Engineer: This site mixes exposed strand backbone and greasy side chains with flexible, charged arginines. How does a nanobody cover the nonpolar surface while satisfying the polar groups? The target is a DUF4232 domain-containing protein from Micromonospora, possibly just one domain of it.

Target sequence: MRIILQNRGDQACWLQGYPGVDGLDRAGRTLAHAKRTPHGYLGGIRGDEPARVLLAPGELASALVEALAFRAGDGGACEPYASLLVTAPDETRSVRLRWSTDGCSALEVHPVVAGTTGRSG

Starting nanobody: EVQLVESGGGLVQPGGSLRLSCAASGRTSSIYLMAWFRQAPGQEREFVAGIFSLGGATLYADSVRGRFTNSRDNSKNTLYLQMNSLRAEDTAVYYCAASVRTGPFIEGSEDFFNYWGQGTLVTVSS

Co-folded model of the target and the binder:
Amino acid sequence: MRIILQNRGDQACWLQGYPGVDGLDRAGRTLAHAKRTPHGYLGGIRGDEPARVLLAPGELASALVEALAFRAGDGGACEPYASLLVTAPDETRSVRLRWSTDGCSALEVHPVVAGTTGRSG
Amino acid sequence: EVQLVESGGGLVQPGGSLRLSCAASGRTSSIYLMAWFRQAPGQEREFVAGIFSLGGATLYADSVRGRFTNSRDNSKNTLYLQMNSLRAEDTAVYYCAASVRTGPFIEGSEDFFNYWGQGTLVTVSS
């Protein structure tokens, strides 16, 4: 799953680091804080350090969110997160968005990269 | 208060093409992101393609990348989806959606979108 961010300003800007991502239940209670990892199964960055991303006005950056569709460890079924609480890097305002996939454990988020794939290189 | 009306759905053979339209009316100047979703029988609705009002940047689901093209005519407040190389699995009701929300978008999140059309049926069949 990808988080998409846009430079809405009229000048180029820099973006760096990880979005904040929490997995929530149907009542909005926090079930998990996404672990910040440089990459995972679906992609991310090479190396350990998030690079700065330069965005011209209107350009997009992205970050990958990954989760397992089963309990880590024993592979049993688990209840999917109902929604995610997402905060852009270096921002304090969060948005809550319905999660419509079956991810339910081992929540991870990867660094922002340029473009829409959530992968650098 | 935004209203969205889709058109252009129909029956097409595999490998064929269709162009969907979504006419937006009302307070359209506040729209940040317009998108197409689709729902096949017995499946959950899924994101297909999006286009941001600022700069016209586009976003595609992996299943349609390279085959579908999203575009917008701002003078007519109309979103288009050009669908090429159609396959049976593209059969679905296609919905136009619009968002006035700003901030991070999670691909596939329906809650990001404030306004929805009624849908137009696309059937890909021999």
């Amino acid at each position: 799953m990808r988080i998409i961010l846009q430079n809405r300003g009229d000048q180029a800007c820099w973006l760096q680091g990880y979005p904040g991502v929490d997995g929530l239940d149907r009542a909005g209670r926090t079930l998990a804080h996404a672990k910040r990892t440089p990459h995972g199964y679906l992609g991310g960055i090479r190396g350990d350090e998030p690079a700065r991303v330069l965005l011209a006005p209107g350009e997009l950056a992205s970050a990958l969110v990954e989760a397992l569709a089963f309990r880590a460890g024993d592979g049993g079924a688990c209840e999917p997160y109902a929604s995610l609480l997402v905060t852009a890097p270096d921002e304090t305002r969060s948005v809550r968005l319905r999660w419509s996939t079956d991810g339910c454990s081992a929540l991870e988020v990867h660094p922002v990269v340029a473009g829409t794939t959530g992968r650098s290189g | 208060e935004v209203q969205l009306v889709e058109s252009g759905g129909g029956l097409v053979q595999p490998g064929g093409s269709l162009r969907l339209s979504c006419a937006a009316s009302g307070r359209t100047s506040s729209i940040y992101l317009m998108a197409w979703f689709r729902q096949a029988p017995g499946q959950e609705r899924e994101f297909v393609a999006g286009i941001f009002s600022l700069g016209g940047a586009t976003l595609y689901a992996d299943s349609v990348r390279g085959r579908f093209t999203n575009s917008r005519d701002n003078s007519k407040n109309t979103l288009y989806l050009q669908m090429n190389s159609l396959r049976a699995e593209d059969t679905a009701v296609y919905y136009c959606a619009a968002s006035v929300r700003t901030g991070p978008f999670i691909e596939g999140s329906e809650d990001f979108f404030n306004y929805w059309g009624q849908g137009t049926l696309v059937t890909v069949s021999s």

Analyst: Every structure here is a prediction, and each binding outcome is inferred from those structures without measurement. Numbering is sequential along each chain, not by an antibody scheme. At the start, the binder's CDR3 pairs backbone to backbone with target Arg2 and Ile4 and reaches across to Leu97 and Arg98. Its CDR2 lies over target Ile4, Gln6 and Leu60.

Engineer: What happens with Y32F in CDR1, plus F52L and L54V in CDR2?

Analyst: The design is predicted to bind far worse, with no reliable placement on the target. Binder Tyr32 lay against target Arg8, Phe52 covered Ile4, Gln6 and Leu60, and Leu54 touched Arg8 and Gly58. Smaller CDR2 side chains may leave that surface poorly covered, though no substitution is isolated. The starting design stays.

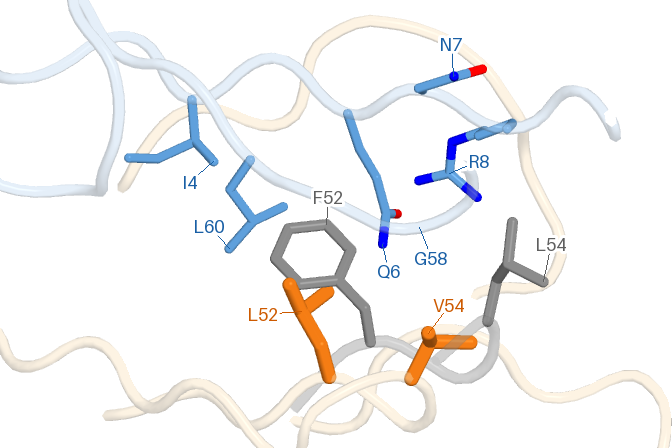
L54V and F52L near target Ile4, Gln6, Arg8 and Leu60, with old side chains gray, new ones orange and target residues blue. Throughout, dashed lines are the polar contacts of just the one model drawn; the text goes by what most predictions agree on, which may be fewer bonds.

Engineer: And P104E, I106K and F112Y, all in CDR3?

Analyst: The modelled interface deteriorates sharply, leaving no dependable pose. Binder Pro104 rested on target Leu5, Val86, Ala88 and Val95, Ile106 on Met1, Leu84, Val86 and Leu97, and Phe112 on Leu97. Burying charges among these nonpolar residues probably costs hydration with nothing to repay it.

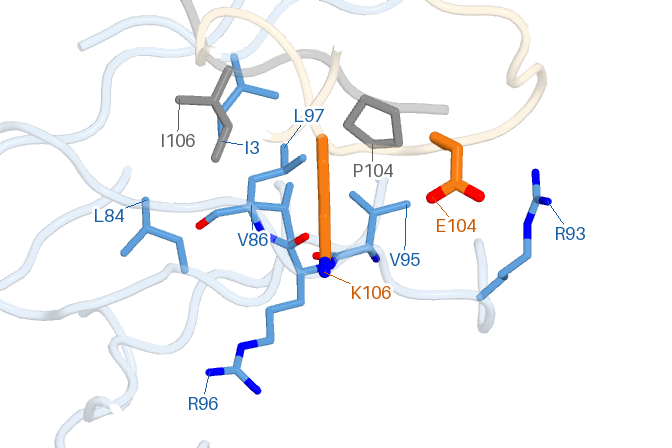
P104E and I106K with target Leu84, Val86, Val95 and Leu97.

Engineer: What does E107D do in CDR3?

Analyst: It is predicted to impair binding severely, and the complex becomes uncertain. Binder Glu107 engaged target Arg2 through both a backbone hydrogen bond and a salt bridge. Aspartate keeps the charge but is one methylene shorter, which may make that geometry harder to satisfy.

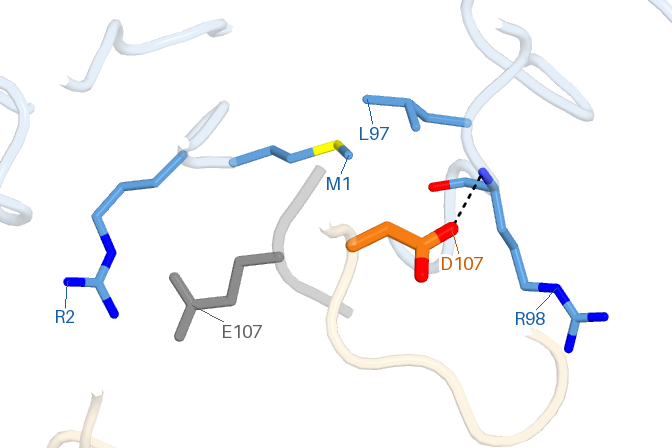
E107D beside target Met1, Arg2, Leu97 and Arg98.

Engineer: How about Y32A, F52W and T102G, spread over all three CDRs?

Analyst: The modelled interface improves, and this becomes the best design so far. Binder Trp52 covers target Ile4, Gln6 and Leu60 as phenylalanine did, perhaps more fully with its larger ring. Ala32 and Gly102 only graze target Arg8, where their predecessors packed. Binder Glu107 adds packing against target Arg2, while Asp62 loses its salt bridge there and Pro104 leaves target Ala88. The credit belongs to the substitutions as a set, and all are carried forward.

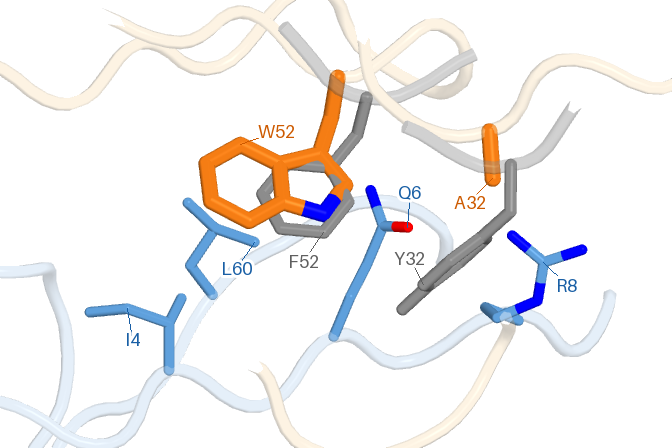
F52W and Y32A with target Ile4, Gln6, Arg8 and Leu60.

Engineer: What comes of F105N in CDR3?

Analyst: Predicted binding is much worse, with no trustworthy pose. Binder Phe105 paired its backbone with target Ile4 and laid its ring against that residue. Asparagine has the same backbone groups, so the likelier problem is a small polar amide replacing nonpolar cover.

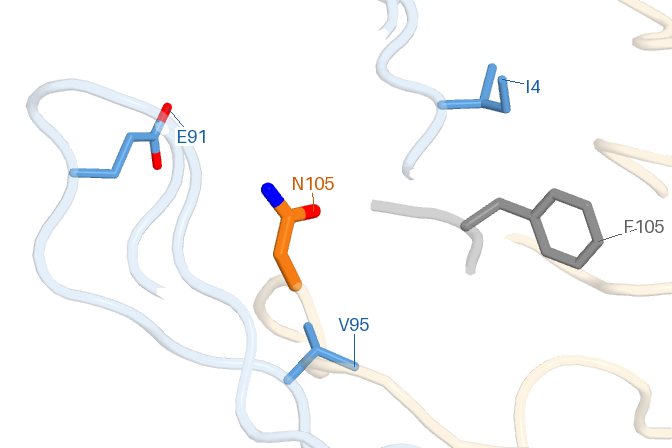
F105N with target Ile4, Glu91 and Val95.

Engineer: Suppose the step combines W52F, P104Y and S109A.

Analyst: That is predicted to impair binding greatly, and the binder has no settled position. Binder Trp52 covered the patch around target Ile4, Pro104 fitted against Leu5, Val86 and Val95, and Ser109 touched Leu97. Phe52 was compatible with the starting pose, so suspicion falls more on the bulky Tyr104, without proof.

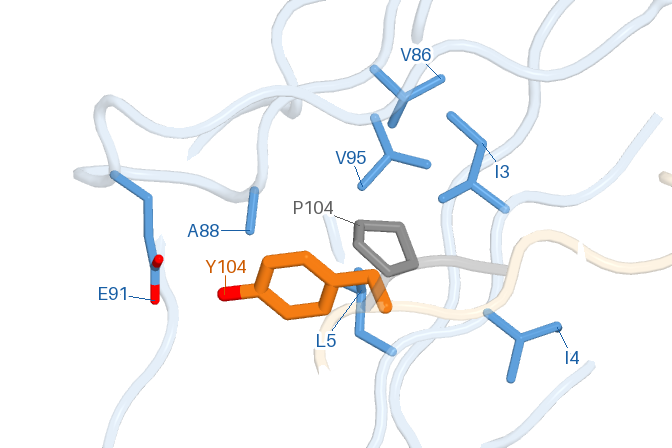
P104Y among target Leu5, Val86, Ala88 and Val95.

Engineer: What about E107D together with D111Q and F112I in CDR3?

Analyst: This design is predicted to bind worse. Binder Gln111 hydrogen-bonds to the backbone of target Arg96 and Arg98 and packs on Leu97, replacing Asp111's packing on Arg98. Ile112 lacks phenylalanine's steady contact with Leu97. Binder Tyr60 loses its backbone hydrogen bond to target Arg2, and Pro104 and Ile106 leave Val86. Asp107 keeps the Arg2 contacts here, salt bridge included, so short reach alone cannot explain the earlier E107D result.

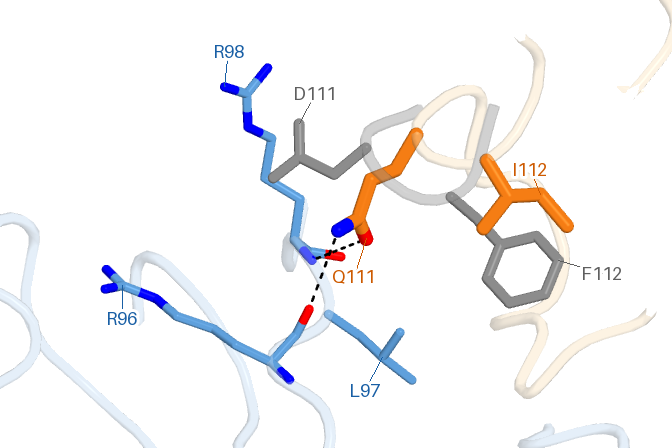
D111Q and F112I beside target Arg96, Leu97 and Arg98.

Engineer: And F112L alone?

Analyst: The modelled interface deteriorates. Binder Leu112 still meets target Leu97, and Ser109 gains a hydrogen bond to the backbone of target Arg98, so the contacts don't explain the decline. Phenylalanine's broad, flat ring may simply fit better.

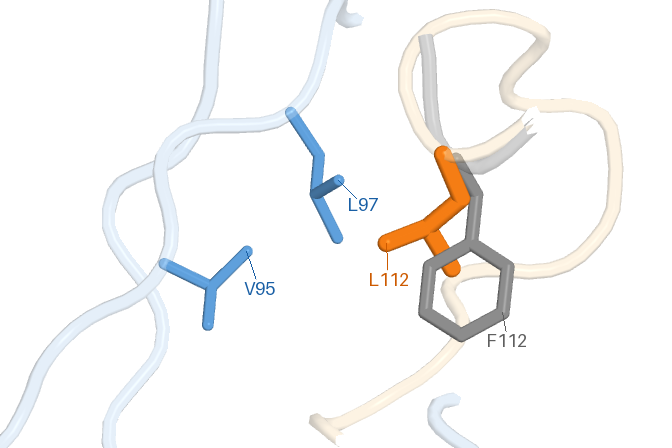
F112L near target Val95 and Leu97.

Engineer: What is the effect of G108T in CDR3?

Analyst: It is predicted to impair binding heavily, with no credible complex. Binder Gly108 only brushed target Ser100, so lost contact is an unlikely cause. Glycine allows backbone angles that branched threonine resists, and the loop may depend on them.

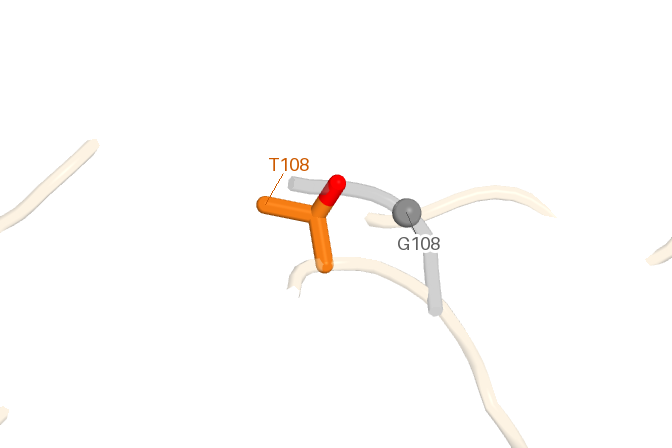
G108T, with no target residue close enough to be drawn.

Engineer: How does L59Y fare, at the end of CDR2?

Analyst: The design is predicted to bind worse. Binder Tyr59 retains leucine's contacts with target Ile4 and Thr116 and adds packing and a hydrogen bond to Arg2. Binder Asp62 and Glu107 also gain polar contacts with that arginine, but Tyr60 loses its backbone bond to it. The new interactions may come at the expense of a better arrangement around Arg2.

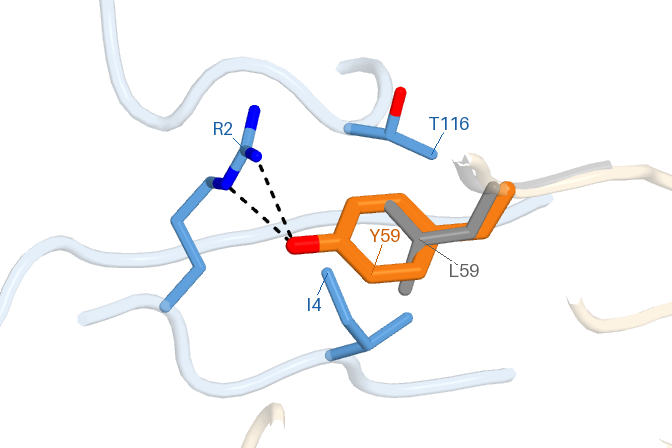
L59Y with target Arg2, Ile4 and Thr116.

Engineer: What follows from W52I, A57W and T58W in CDR2?

Analyst: The modelled interface deteriorates drastically, and no convincing pose emerges. Binder Trp52 spanned target Ile4, Gln6 and Leu60, Ala57 sat against Leu60, and Thr58 just reached Thr116. Removing one large ring and adding others nearby could create both a gap and crowding.

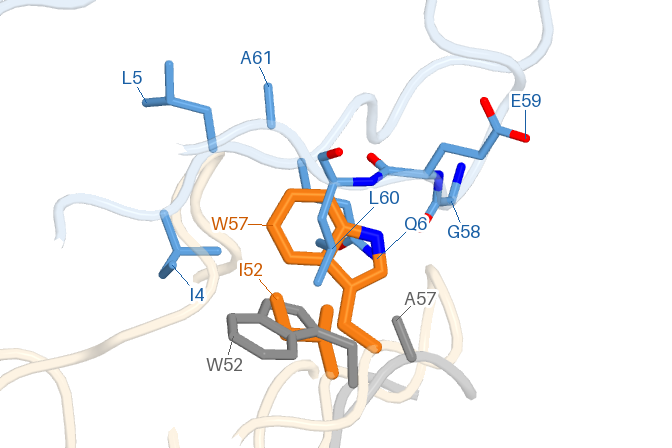
A57W and W52I near target Ile4, Gln6 and Leu60.

Engineer: What about P104R by itself?

Analyst: It is predicted to bind far worse, and its placement is unreliable. Binder Pro104 offered a compact nonpolar ring to target Leu5, Val86 and Val95 while constraining the loop. Long, charged arginine probably serves neither role. This time the effect belongs to position 104 alone.

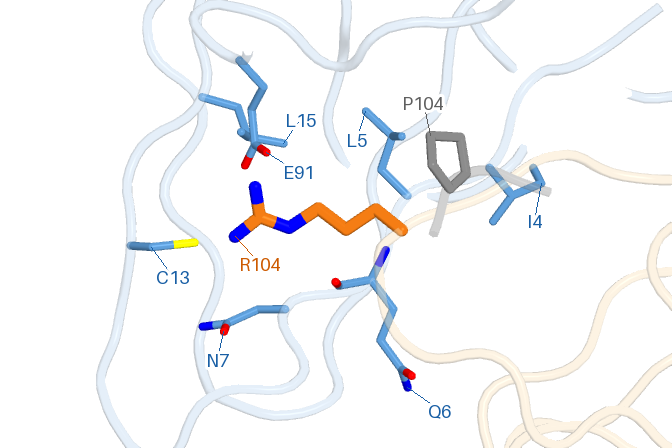
P104R with target Ile4, Leu5, Gln6 and Glu91.

Engineer: And the CDR3 combination F105L, S109T and F112Y?

Analyst: It is predicted to impair binding, although the pose holds. Binder Leu105 preserves the backbone pairing and packing with target Ile4, and Thr109 and Tyr112 both keep contact with Leu97. Thr109 adds packing and a hydrogen bond at target Arg98, and binder Leu54 gains packing on Gln6. Nothing in these contacts accounts for the drop.

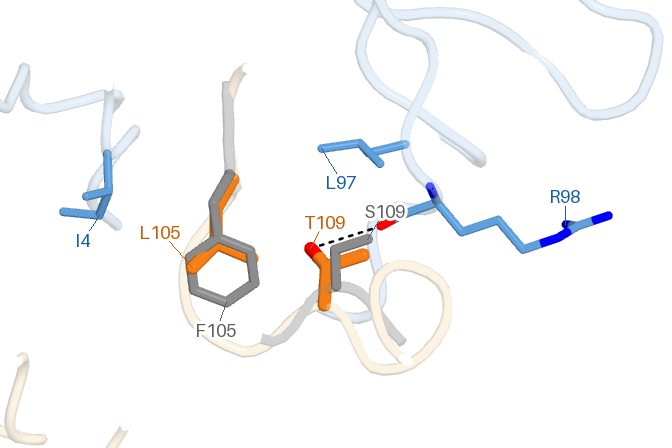
F105L and S109T with target Ile4, Leu97 and Arg98.

Engineer: What does F105R give?

Analyst: Predicted binding falls steeply, with no well-defined pose. Binder Phe105 covered target Ile4 beside their backbone pairing. Since asparagine also loses the pose while leucine, with other substitutions, retains it, this position seems to need a hydrophobic side chain.

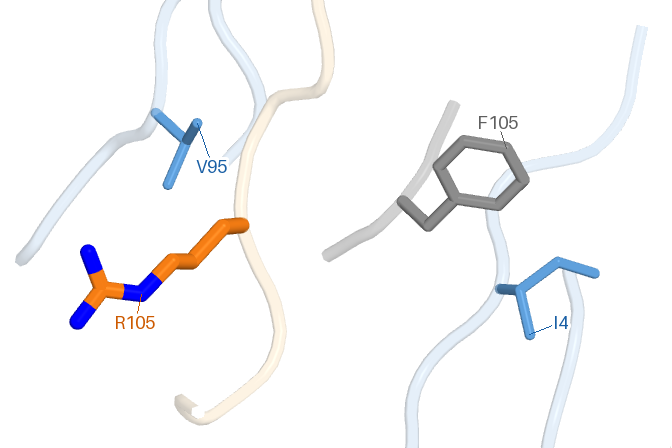
F105R near target Ile4 and Val95.

Engineer: How does the design respond to E107Y?

Analyst: The modelled interface deteriorates greatly, and the binder shifts. Binder Glu107's salt bridge, packing and backbone bond with target Arg2 disappear, and Tyr107 merely skims Ile4 and Leu97. Binder Tyr60 also lets go of Arg2. Taken with the aspartate results, this suggests that both glutamate's charge and its shape matter.

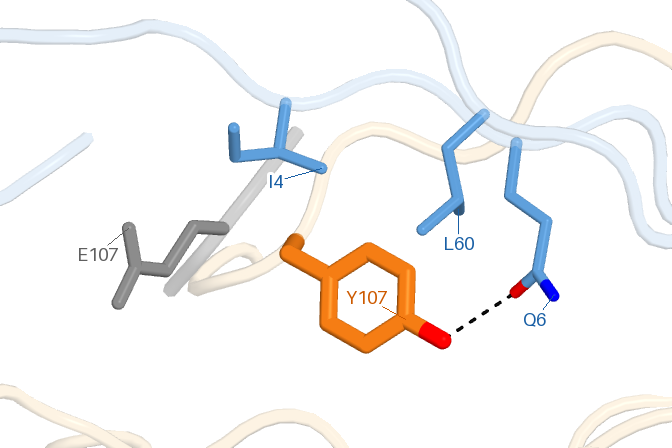
E107Y with target Ile4, Gln6 and Leu60.

Engineer: What happens when A32V, L54D and P104E come together?

Analyst: The design is predicted to bind much worse and cannot be placed with confidence. Binder Ala32 hardly met target Arg8, Leu54 packed on Arg8 and Gly58, and Pro104 occupied the nonpolar patch at Val86. Aspartate might seem a partner for Arg8, but any benefit is hidden. A charge at 104 is again a plausible cause, though not isolated here.

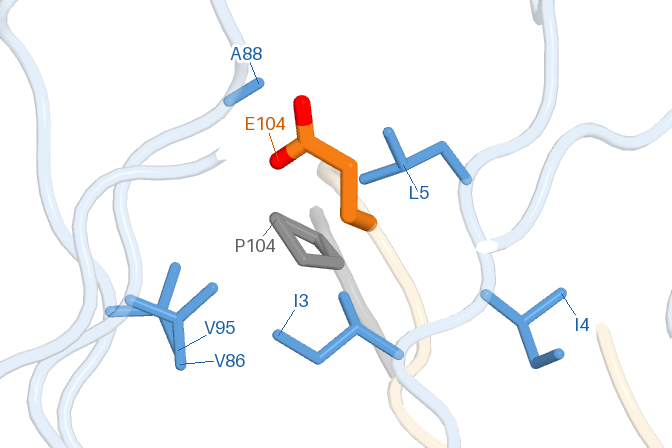
P104E among target Leu5, Val86, Ala88 and Val95.

Engineer: What about R101N, S109R and D111E in CDR3?

Analyst: They are predicted to impair binding by a wide margin. Binder Asn101 loses arginine's faint contact with target Arg8. Arg109 hydrogen-bonds to target Ser100 instead of resting on Leu97 as serine did. Glu111 still packs on target Arg98 but lacks aspartate's bond to its backbone. Binder Phe112 leaves Leu97, and Tyr60 loses its bond to Arg2. The longer side chains may displace this end of the loop.

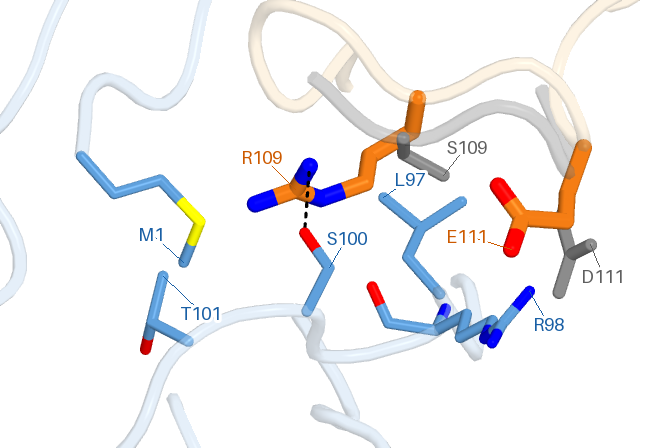
S109R and D111E near target Leu97, Arg98 and Ser100.

Engineer: And I106L in CDR3?

Analyst: It is predicted to improve binding and becomes the best design so far. Binder Leu106 keeps isoleucine's contacts with target Met1, Leu84 and Leu97 but gives up Val86. The binder's framework residue Glu44 gains a salt bridge with target Arg98. Moving the side-chain branch outward may let the loop settle differently while staying hydrophobic.

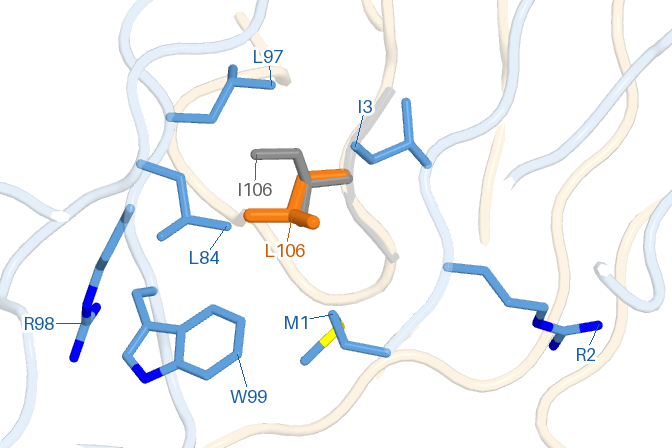
I106L among target Met1, Leu84, Leu97 and Arg98.

Engineer: Which design comes out best overall?

Analyst: The one carrying Y32A, F52W, T102G and I106L. It is predicted to bind far better than the start, and its modelled interface is a confident one.

Final sequence: EVQLVESGGGLVQPGGSLRLSCAASGRTSSIALMAWFRQAPGQEREFVAGIWSLGGATLYADSVRGRFTNSRDNSKNTLYLQMNSLRAEDTAVYYCAASVRGGPFLEGSEDFFNYWGQGTLVTVSS

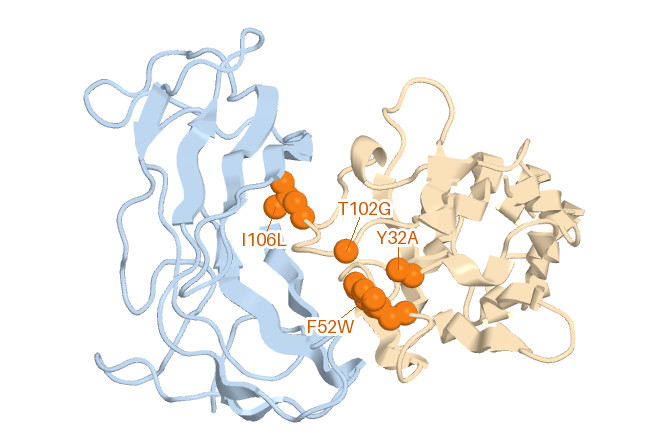
The whole final complex, with the target pale blue, the binder pale orange and side chains that differ from the start as orange spheres.

Engineer: So what does this target want from a binder?

Analyst: The predictions favor a CDR3 that pairs its backbone with target Arg2 and Ile4 and surrounds that pairing with well-fitted nonpolar groups. On the binder, that means compact Pro104 against target Leu5, Val86 and Val95, Phe105 over Ile4, Leu106 against Met1, Leu84 and Leu97, and Phe112 on Leu97. Gly108 appears to matter for loop shape.

In CDR2, they favor binder Trp52 over target Ile4, Gln6 and Leu60, flanked by Leu54, Ala57 and Leu59, although Trp52 arrives only alongside the small Ala32 and Gly102. The target's arginines take polar partners: binder Glu107 and the Tyr60 backbone at Arg2, and Glu44, Ser109 and Asp111 at Arg98.

The predictions argue against charged or polar side chains at binder positions 104 and 105, threonine at 108, replacing Glu107, and shrinking Phe112 or Trp52. They also give little reason to chase extra hydrogen bonds, since several variants gain them and are still predicted to bind worse.